# Designing a minibinder against a YokE-like PH domain

The target is a YokE-like PH domain-containing protein from Bacilli.

Target sequence: MDFKDLKTKIRRECNAEIYDNKLLKAIATKVKSSDIIISAFDCCDNDNNLCLVVVTKSKMIIATNQFFKSAKISMISLNNITDIKLKKGLFKQSLIVSNIRKDRVFYKISQKAQLNSLISMI

Starting binder sequence: MFESMSRAEMARIAAILSPIKMNLVNLVEKTGSEETKRELERLLDQVNDILEELEEAAKKQEQQ

Co-folded model of the target and the binder:
């Protein structure tokens, strides 16, 4: 779908506003109009790269920024996610998404309200 | 225009603007004022425009 349509869909379906057009364009290549978006948020990965995470009813789609390259896309079926934890530190909050093979850690989550929907689903 | 800059110089500007963009998004999420939110969104648009120009300039350099 077009990235502007994805931005509108995210706002409509989960009340999140996403401002990163490059990462929206990347996610839009993986989202169908029939998908239902339950969560979306901006964050960073372990290497401090900008990320956009969009969760549908069936999968988590992660776009990771690469300067001057196309964004890297990872997709994880929700059926393969074994745990989602929010770890709270004194100055730093992280989201840990686990599957059988590994943990993914996300930092600096901007739309913190979006995590409530995500954690309650798992 | 950024087209006369080296890729290293463009990367340094992008590295400066990326955390600024994240801070602006965080402030948009925290503010309760619609007036302040509109000002922050305008700044976000400006930062996005600069980052898009950097991406375009880098693309043109690769094509040359």
């Amino acid at each position: 779908m077009d990235f502007k349509d994805l931005k509108t869909k995210i706002r409509r379906e989960c009340n999140a506003e996403i401002y990163d057009n490059k990462l929206l364009k990347a996610i839009a290549t993986k989202v169908k109009s029939s998908d239902i978006i339950i969560s979306a948020f901006d964050c960073c990965d372990n290497d401090n790269n900008l990320c956009l995470v969009v969760v549908t009813k069936s999968k988590m789609i992660i776009a990771t920024n690469q300067f001057f390259k196309s964004a890297k896309i990872s997709m994880i079926s929700l059926n393969n996610i074994t745990d989602i934890k929010l770890k709270k530190g004194l100055f730093k909050q992280s989201l840990i998404v686990s599957n059988i093979r590994k943990d993914r850690v996300f930092y600096k989550i901007s739309q913190k309200a979006q995590l409530n929907s995500l954690i309650s689903m798992i | 225009m950024f087209e006369s800059m080296s890729r290293a110089e463009m990367a340094r500007i992008a590295a400066i603007l990326s955390p600024i963009k994240m801070n602006l998004v965080n402030l948009v999420e925290k503010t309760g004022s619609e007036e302040t939110k509109r000002e922050l969104e305008r700044l976000l648009d400006q930062v996005n425009d600069i980052l898009e120009e950097l991406e375009e300039a880098a693309k043109k350099q690769e094509q040359q």

Every structure and binding effect described here is computed, and none has been measured.

## The polar rim and the F67 loop

The first design makes the replacement K21→Y in the binder's first helix, where the lysine forms a salt bridge with target D20. Predicted binding is worse than that of the starting design, which remains the baseline. The variant has no reliable pose, so the cause is unclear, and one failed tyrosine does not show that the position needs a charge.

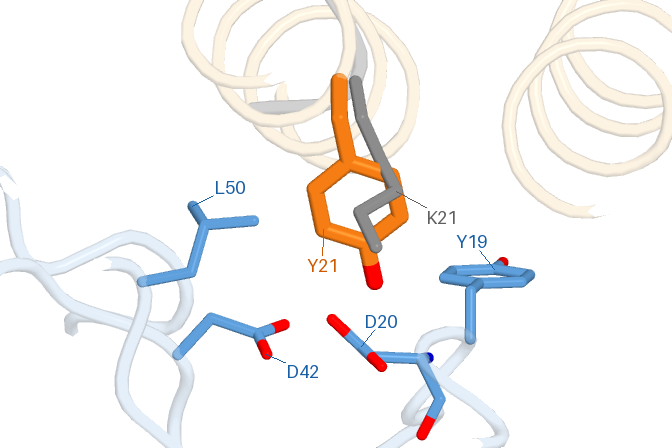
K21→Y near target Y19, D20, D42 and L50, with the old side chain in gray, the new one in orange and target residues in blue. Here and below, any dashes link polar atoms that lie close in one sampled model; some don't hold up in repeat predictions, and the text doesn't count them.

A15→S replaces a first-helix alanine that only grazes target F67. The change is predicted to be neutral for binding and is not kept. Serine makes the same glancing contact, so a small side chain probably matters little here.

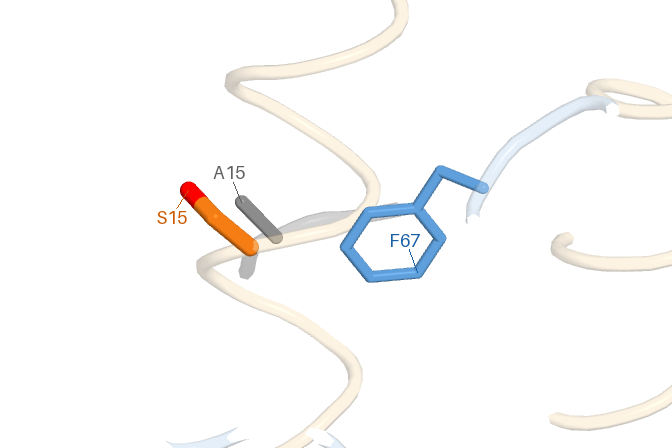
A15→S beside target F67.

On the second helix, E52→Y replaces a glutamate that hydrogen-bonds to target N21. For this binder, the replacement is expected to hinder binding. No dependable pose emerges, so the lost hydrogen bond and the ring's bulk are only possible causes.

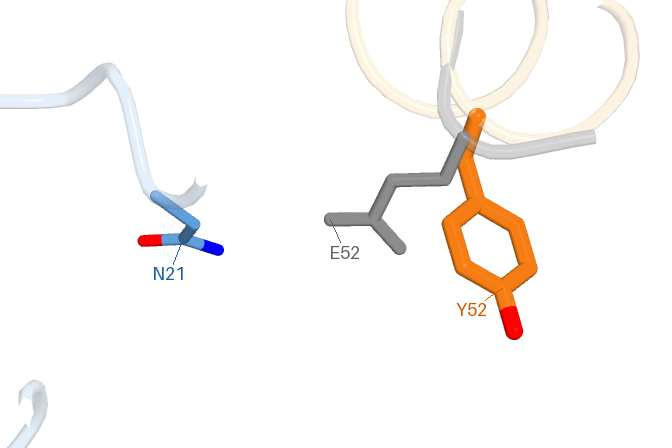
E52→Y beside target N21.

K21→F/E55→D alters both helices. Binder K21 pairs with target D20, while binder E55 pairs with target K22, hydrogen-bonds to the backbone of target F68 and rests against that residue. Together the replacements greatly boost predicted binding, and this design becomes the baseline.

Binder F21 lies against target Y19 and D20, and the shorter D55 keeps both polar interactions while giving up the packing. Binder A11 now reaches target F68, and binder N48 engages target N21. The helices may seat better, though neither replacement can take the credit alone. The original salt bridge to D20 is evidently dispensable in this combination.

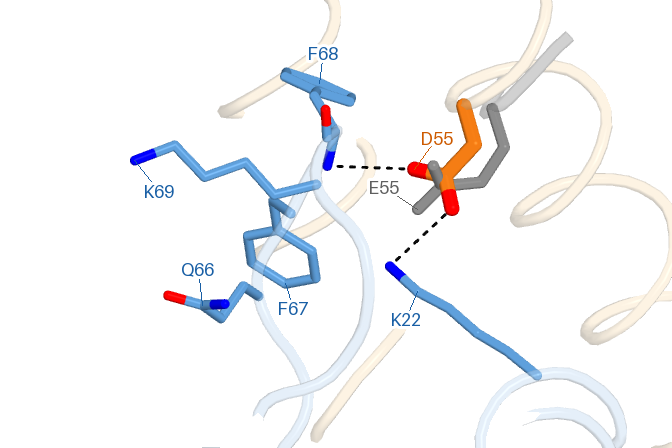
E55→D with target K22 and residues Q66 to K69.

## Around K108, F68 and the central strands

N26→H replaces a first-helix asparagine that just brushes target S110. In this variant the modelled interaction is strengthened, and H26 joins the baseline. The histidine sits against target K108 and S110, hydrogen-bonding to S110 and to the K108 backbone. It probably helps by covering a loop that asparagine hardly reaches.

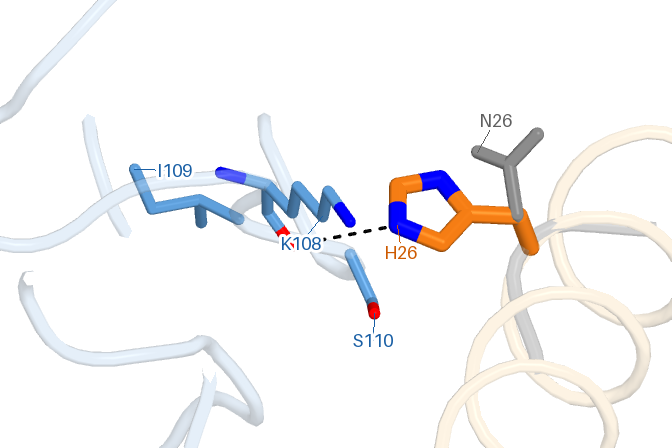
N26→H with target K108, I109 and S110.

L54→V shortens a second-helix leucine in marginal contact with target F68. Computed binding is worse than that of the baseline. The valine does pack against F68, so the contacts do not explain the loss, although a β-branched residue generally suits a helix less well.

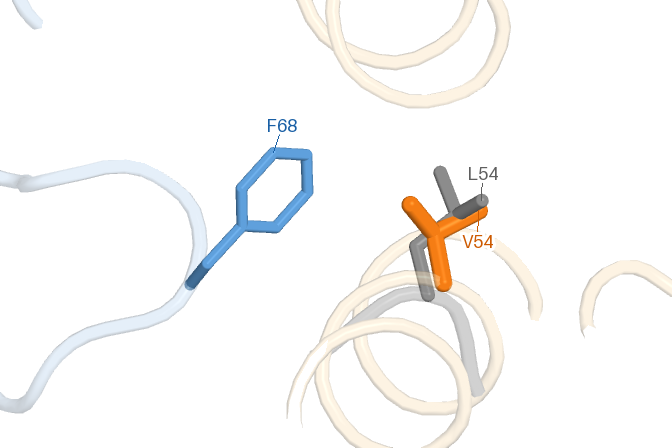
L54→V beside target F68.

One turn along, A58→K replaces an alanine that rests on target F68. The change is predicted to hurt binding severely. There is no trustworthy pose to inspect, but a long, charged side chain plausibly fits poorly where a methyl group meets the phenylalanine.

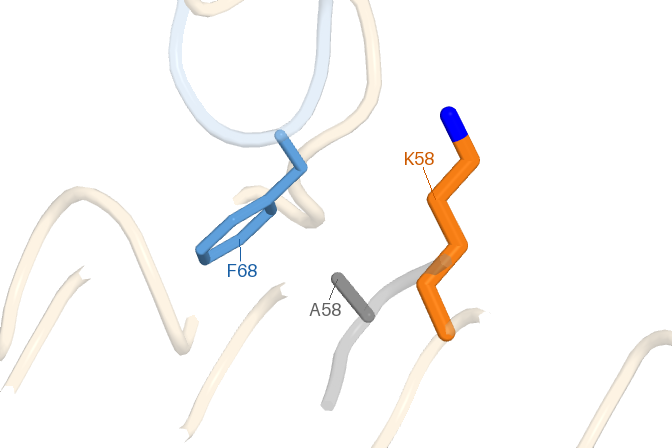
A58→K beside target F68, with the variant laid onto the earlier design's pose.

M22→F replaces the first-helix methionine lying across target strand residues D42, C43 and L50. For this binder, it is expected to hinder binding greatly. The ring touches target C43, C44, L50 and K108 but loses D42. A flexible methionine may follow this surface in a way that a rigid ring cannot.

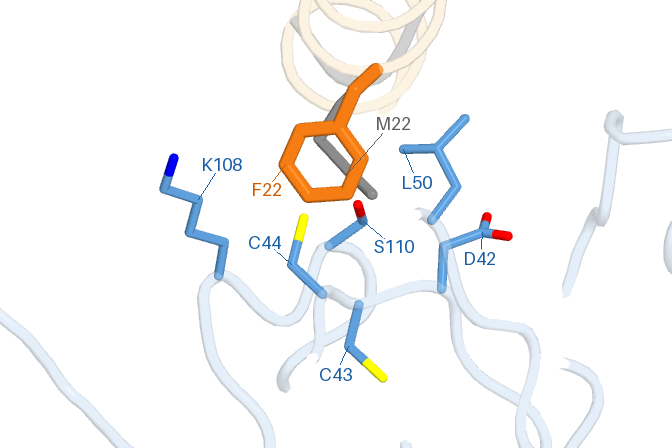
M22→F among target D42, C43, C44, L50, K108 and S110.

## The Y19 backbone and the flanking loops

N48→Y replaces a second-helix asparagine that hydrogen-bonds to the backbone of target Y19 and N21 and leans on N21. The replacement reduces predicted binding. Tyrosine bonds instead to target D20 and the K22 backbone, and the binder shifts. Its S18 and P19 find new contacts, while its M10 and A11 leave target F68 and its F21 leaves D20. Accommodating the ring seems to cost the original seating.

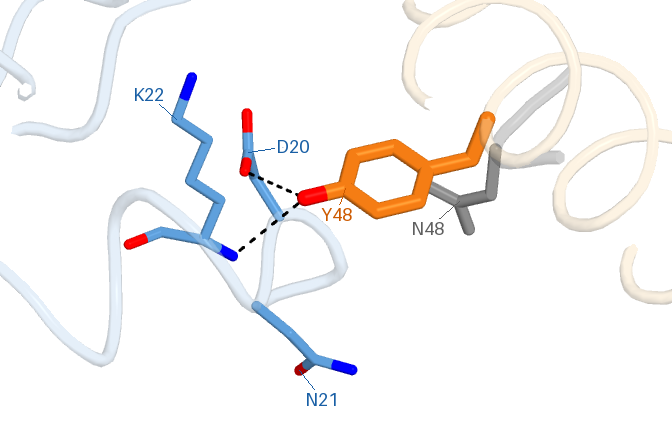
N48→Y with target D20, N21 and K22, the old binder laid onto the new pose.

A15→I/L54→V changes two binder residues that lightly touch target F67 and F68, respectively. The modelled interaction is greatly weakened, and no convincing pose is found. Since L54→V alone does less harm, isoleucine probably adds to the damage, perhaps by crowding F67.

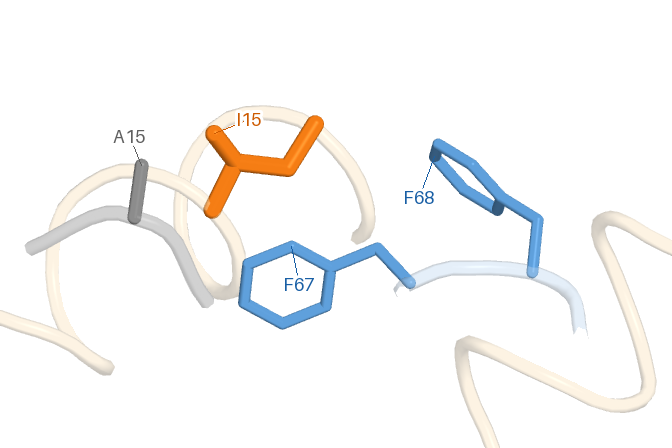
A15→I beside target F67 and F68.

N48→A removes the binder amide that holds the backbone of target Y19 and N21. Predicted binding is far worse than that of the baseline. Alanine makes no lasting target contact, and gains at binder F21, M22 and E29 do not compensate. Taken with the tyrosine result, this suggests that asparagine has the length and hydrogen-bonding groups to match this stretch of backbone.

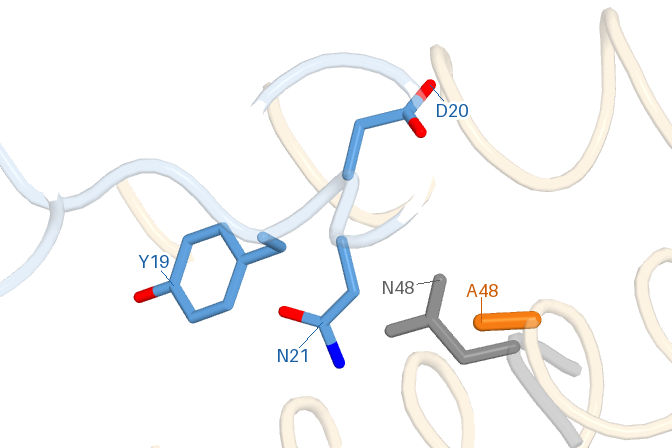
N48→A with target Y19, D20 and N21.

D55→M/A58→F replaces the aspartate that bonds to target K22 and the F68 backbone, along with the alanine resting on F68. The change is computed to hurt binding badly. Both new side chains touch F68, but the two polar interactions vanish, and binder R7 loses its contact with F68. Extra hydrophobic bulk seems a poor substitute, though the two replacements' effects cannot be separated.

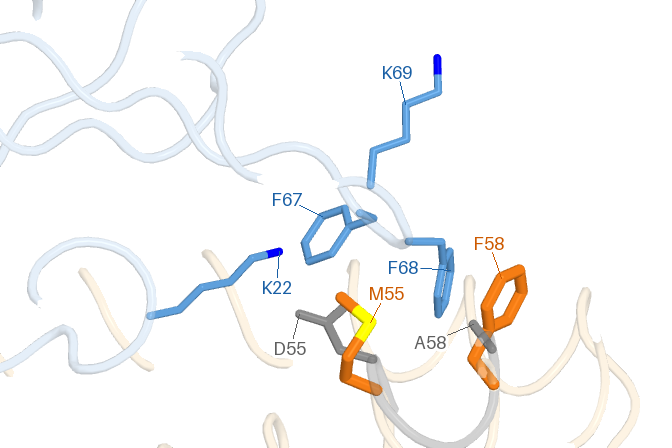
D55→M/A58→F with target K22, F67, F68 and K69.

H26→L replaces the histidine that packs against and hydrogen-bonds to target K108 and S110. For this binder it is predicted to be binding-neutral, and histidine stays. Leucine keeps the packing without the hydrogen bonds, while binder A15, F21 and M22 pick up contacts. Covering this loop may therefore matter more than bonding to it.

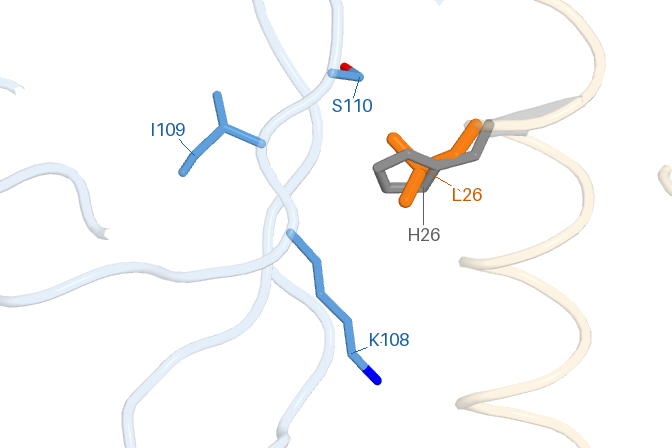
H26→L with target K108, I109 and S110.

## D20 and the aromatic patches

L51→R replaces a second-helix leucine that has no persistent contact with the target. It greatly boosts predicted binding and is carried into the baseline. Arginine forms a salt bridge with target D20, while binder A15 settles against target F67 and binder F21 against target L50. The likely gain is a positive partner for D20, which has lacked its salt bridge to the binder since K21 was replaced.

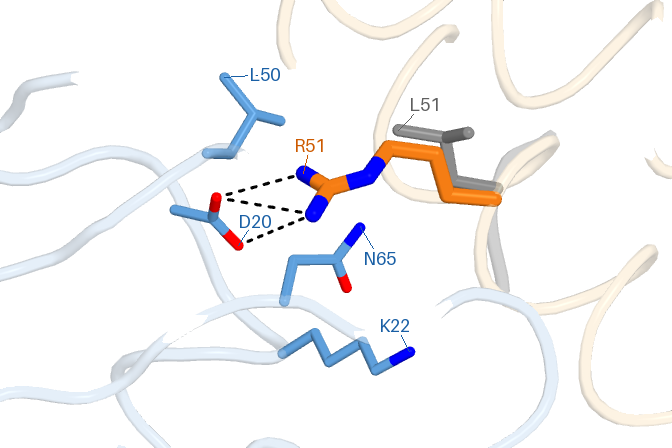
L51→R with target D20, K22, L50 and N65.

A11→I/R51→L changes a first-helix alanine lying on target F68 and the arginine paired with target D20. In this variant the computed interaction is much weakened. Isoleucine still touches F68, but the salt bridge is gone and binder F21 leaves target L50, despite added contacts at binder H26, E29 and D55. Given the previous design, losing arginine is the likely cause, and isoleucine's own effect is unknown.

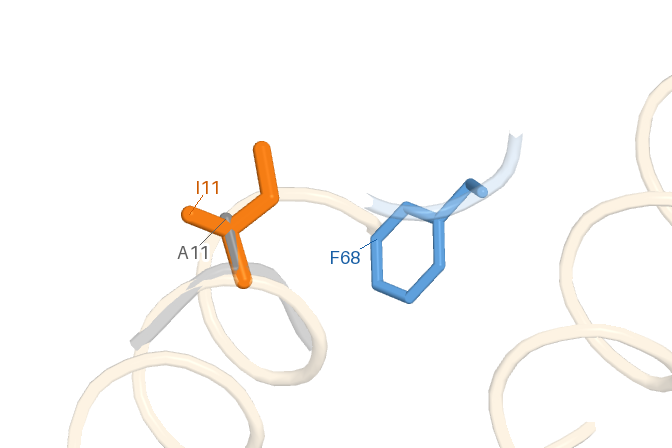
A11→I beside target F68.

A11→L/F21→H/E29→H spans the first helix, where A11 touches target F68, F21 touches target Y19, D20 and L50, and E29 touches target Q111. Predicted binding is better than that of the baseline, and all three replacements are kept.

Binder L11 covers both target F67 and F68, and H21 retains D20 and L50 but lets go of Y19. Binder H29 hydrogen-bonds to the backbone of target E17 and lies against E17, S110 and Q111, while binder V25 gains target D42. Broader contact at both ends of the helix may explain the gain, but no single replacement is isolated.

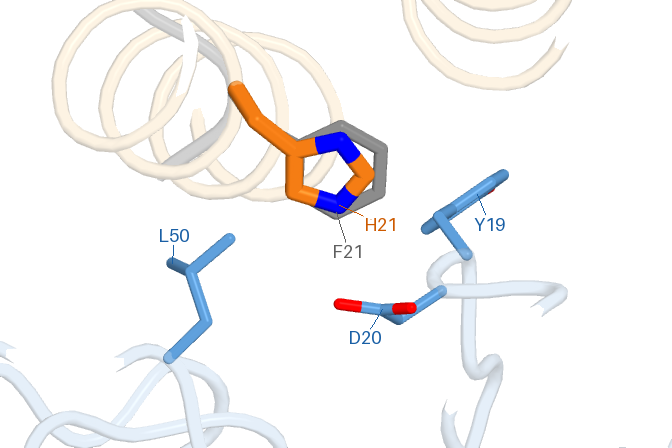
F21→H with target Y19, D20 and L50.

L11→Y/V28→I enlarges two first-helix residues, the leucine on target F67 and F68 and the valine on target Y19. The change is expected to be neutral for binding, so the baseline stands. Both new side chains keep the same partners, suggesting that the extra bulk finds nothing more to grip.

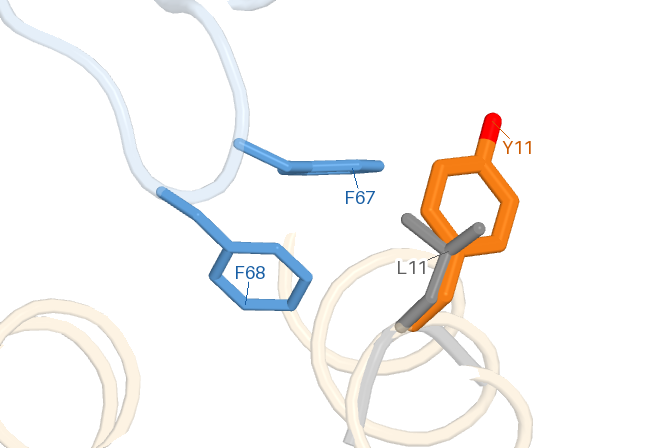
L11→Y beside target F67 and F68.

## The whole interface

The best design carries A11→L/K21→H/N26→H/E29→H/L51→R/E55→D. It is predicted to bind far better than the starting design, and its interface is modelled with confidence.

Final binder sequence: MFESMSRAEMLRIAAILSPIHMNLVHLVHKTGSEETKRELERLLDQVNDIREELDEAAKKQEQQ

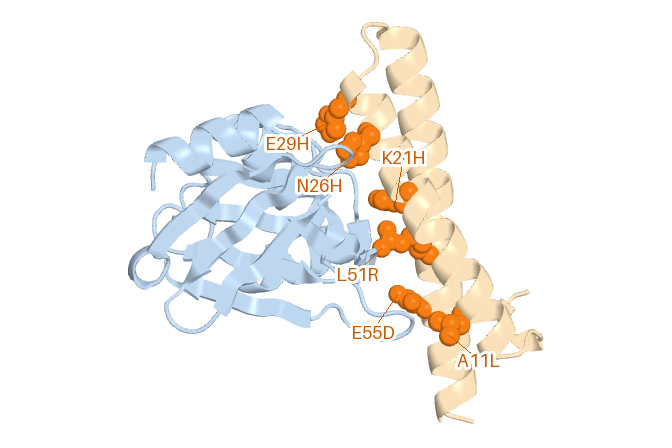
The final complex, with the target in pale blue, the binder in pale orange and side chains that differ from the start as orange spheres.

Along target Y19 to K22, the predictions favor well-matched polar side chains on the binder's second helix: asparagine at 48 for the backbone, arginine at 51 for D20, and aspartate at 55 for K22 and the nearby F68 backbone. Glutamate is preferred to tyrosine at binder position 52, where it ends up paired with target K25.

On the first helix, they favor a flexible methionine at 22 over the target's strands, and histidine or leucine at 26 against target K108 and S110. Phenylalanine or histidine at 21, leucine at 11 and histidine at 29 all appear in improved designs, though only alongside other replacements. Around target F67 and F68, modest hydrophobic contact is favored, with binder positions 15 and 58 kept small.

The predictions argue against an aromatic ring at binder position 22, tyrosine at 21, tyrosine or alanine at 48, valine at 54 and lysine at 58. They also disfavor designs that trade the salt bridges at 51 or 55 for hydrophobic side chains.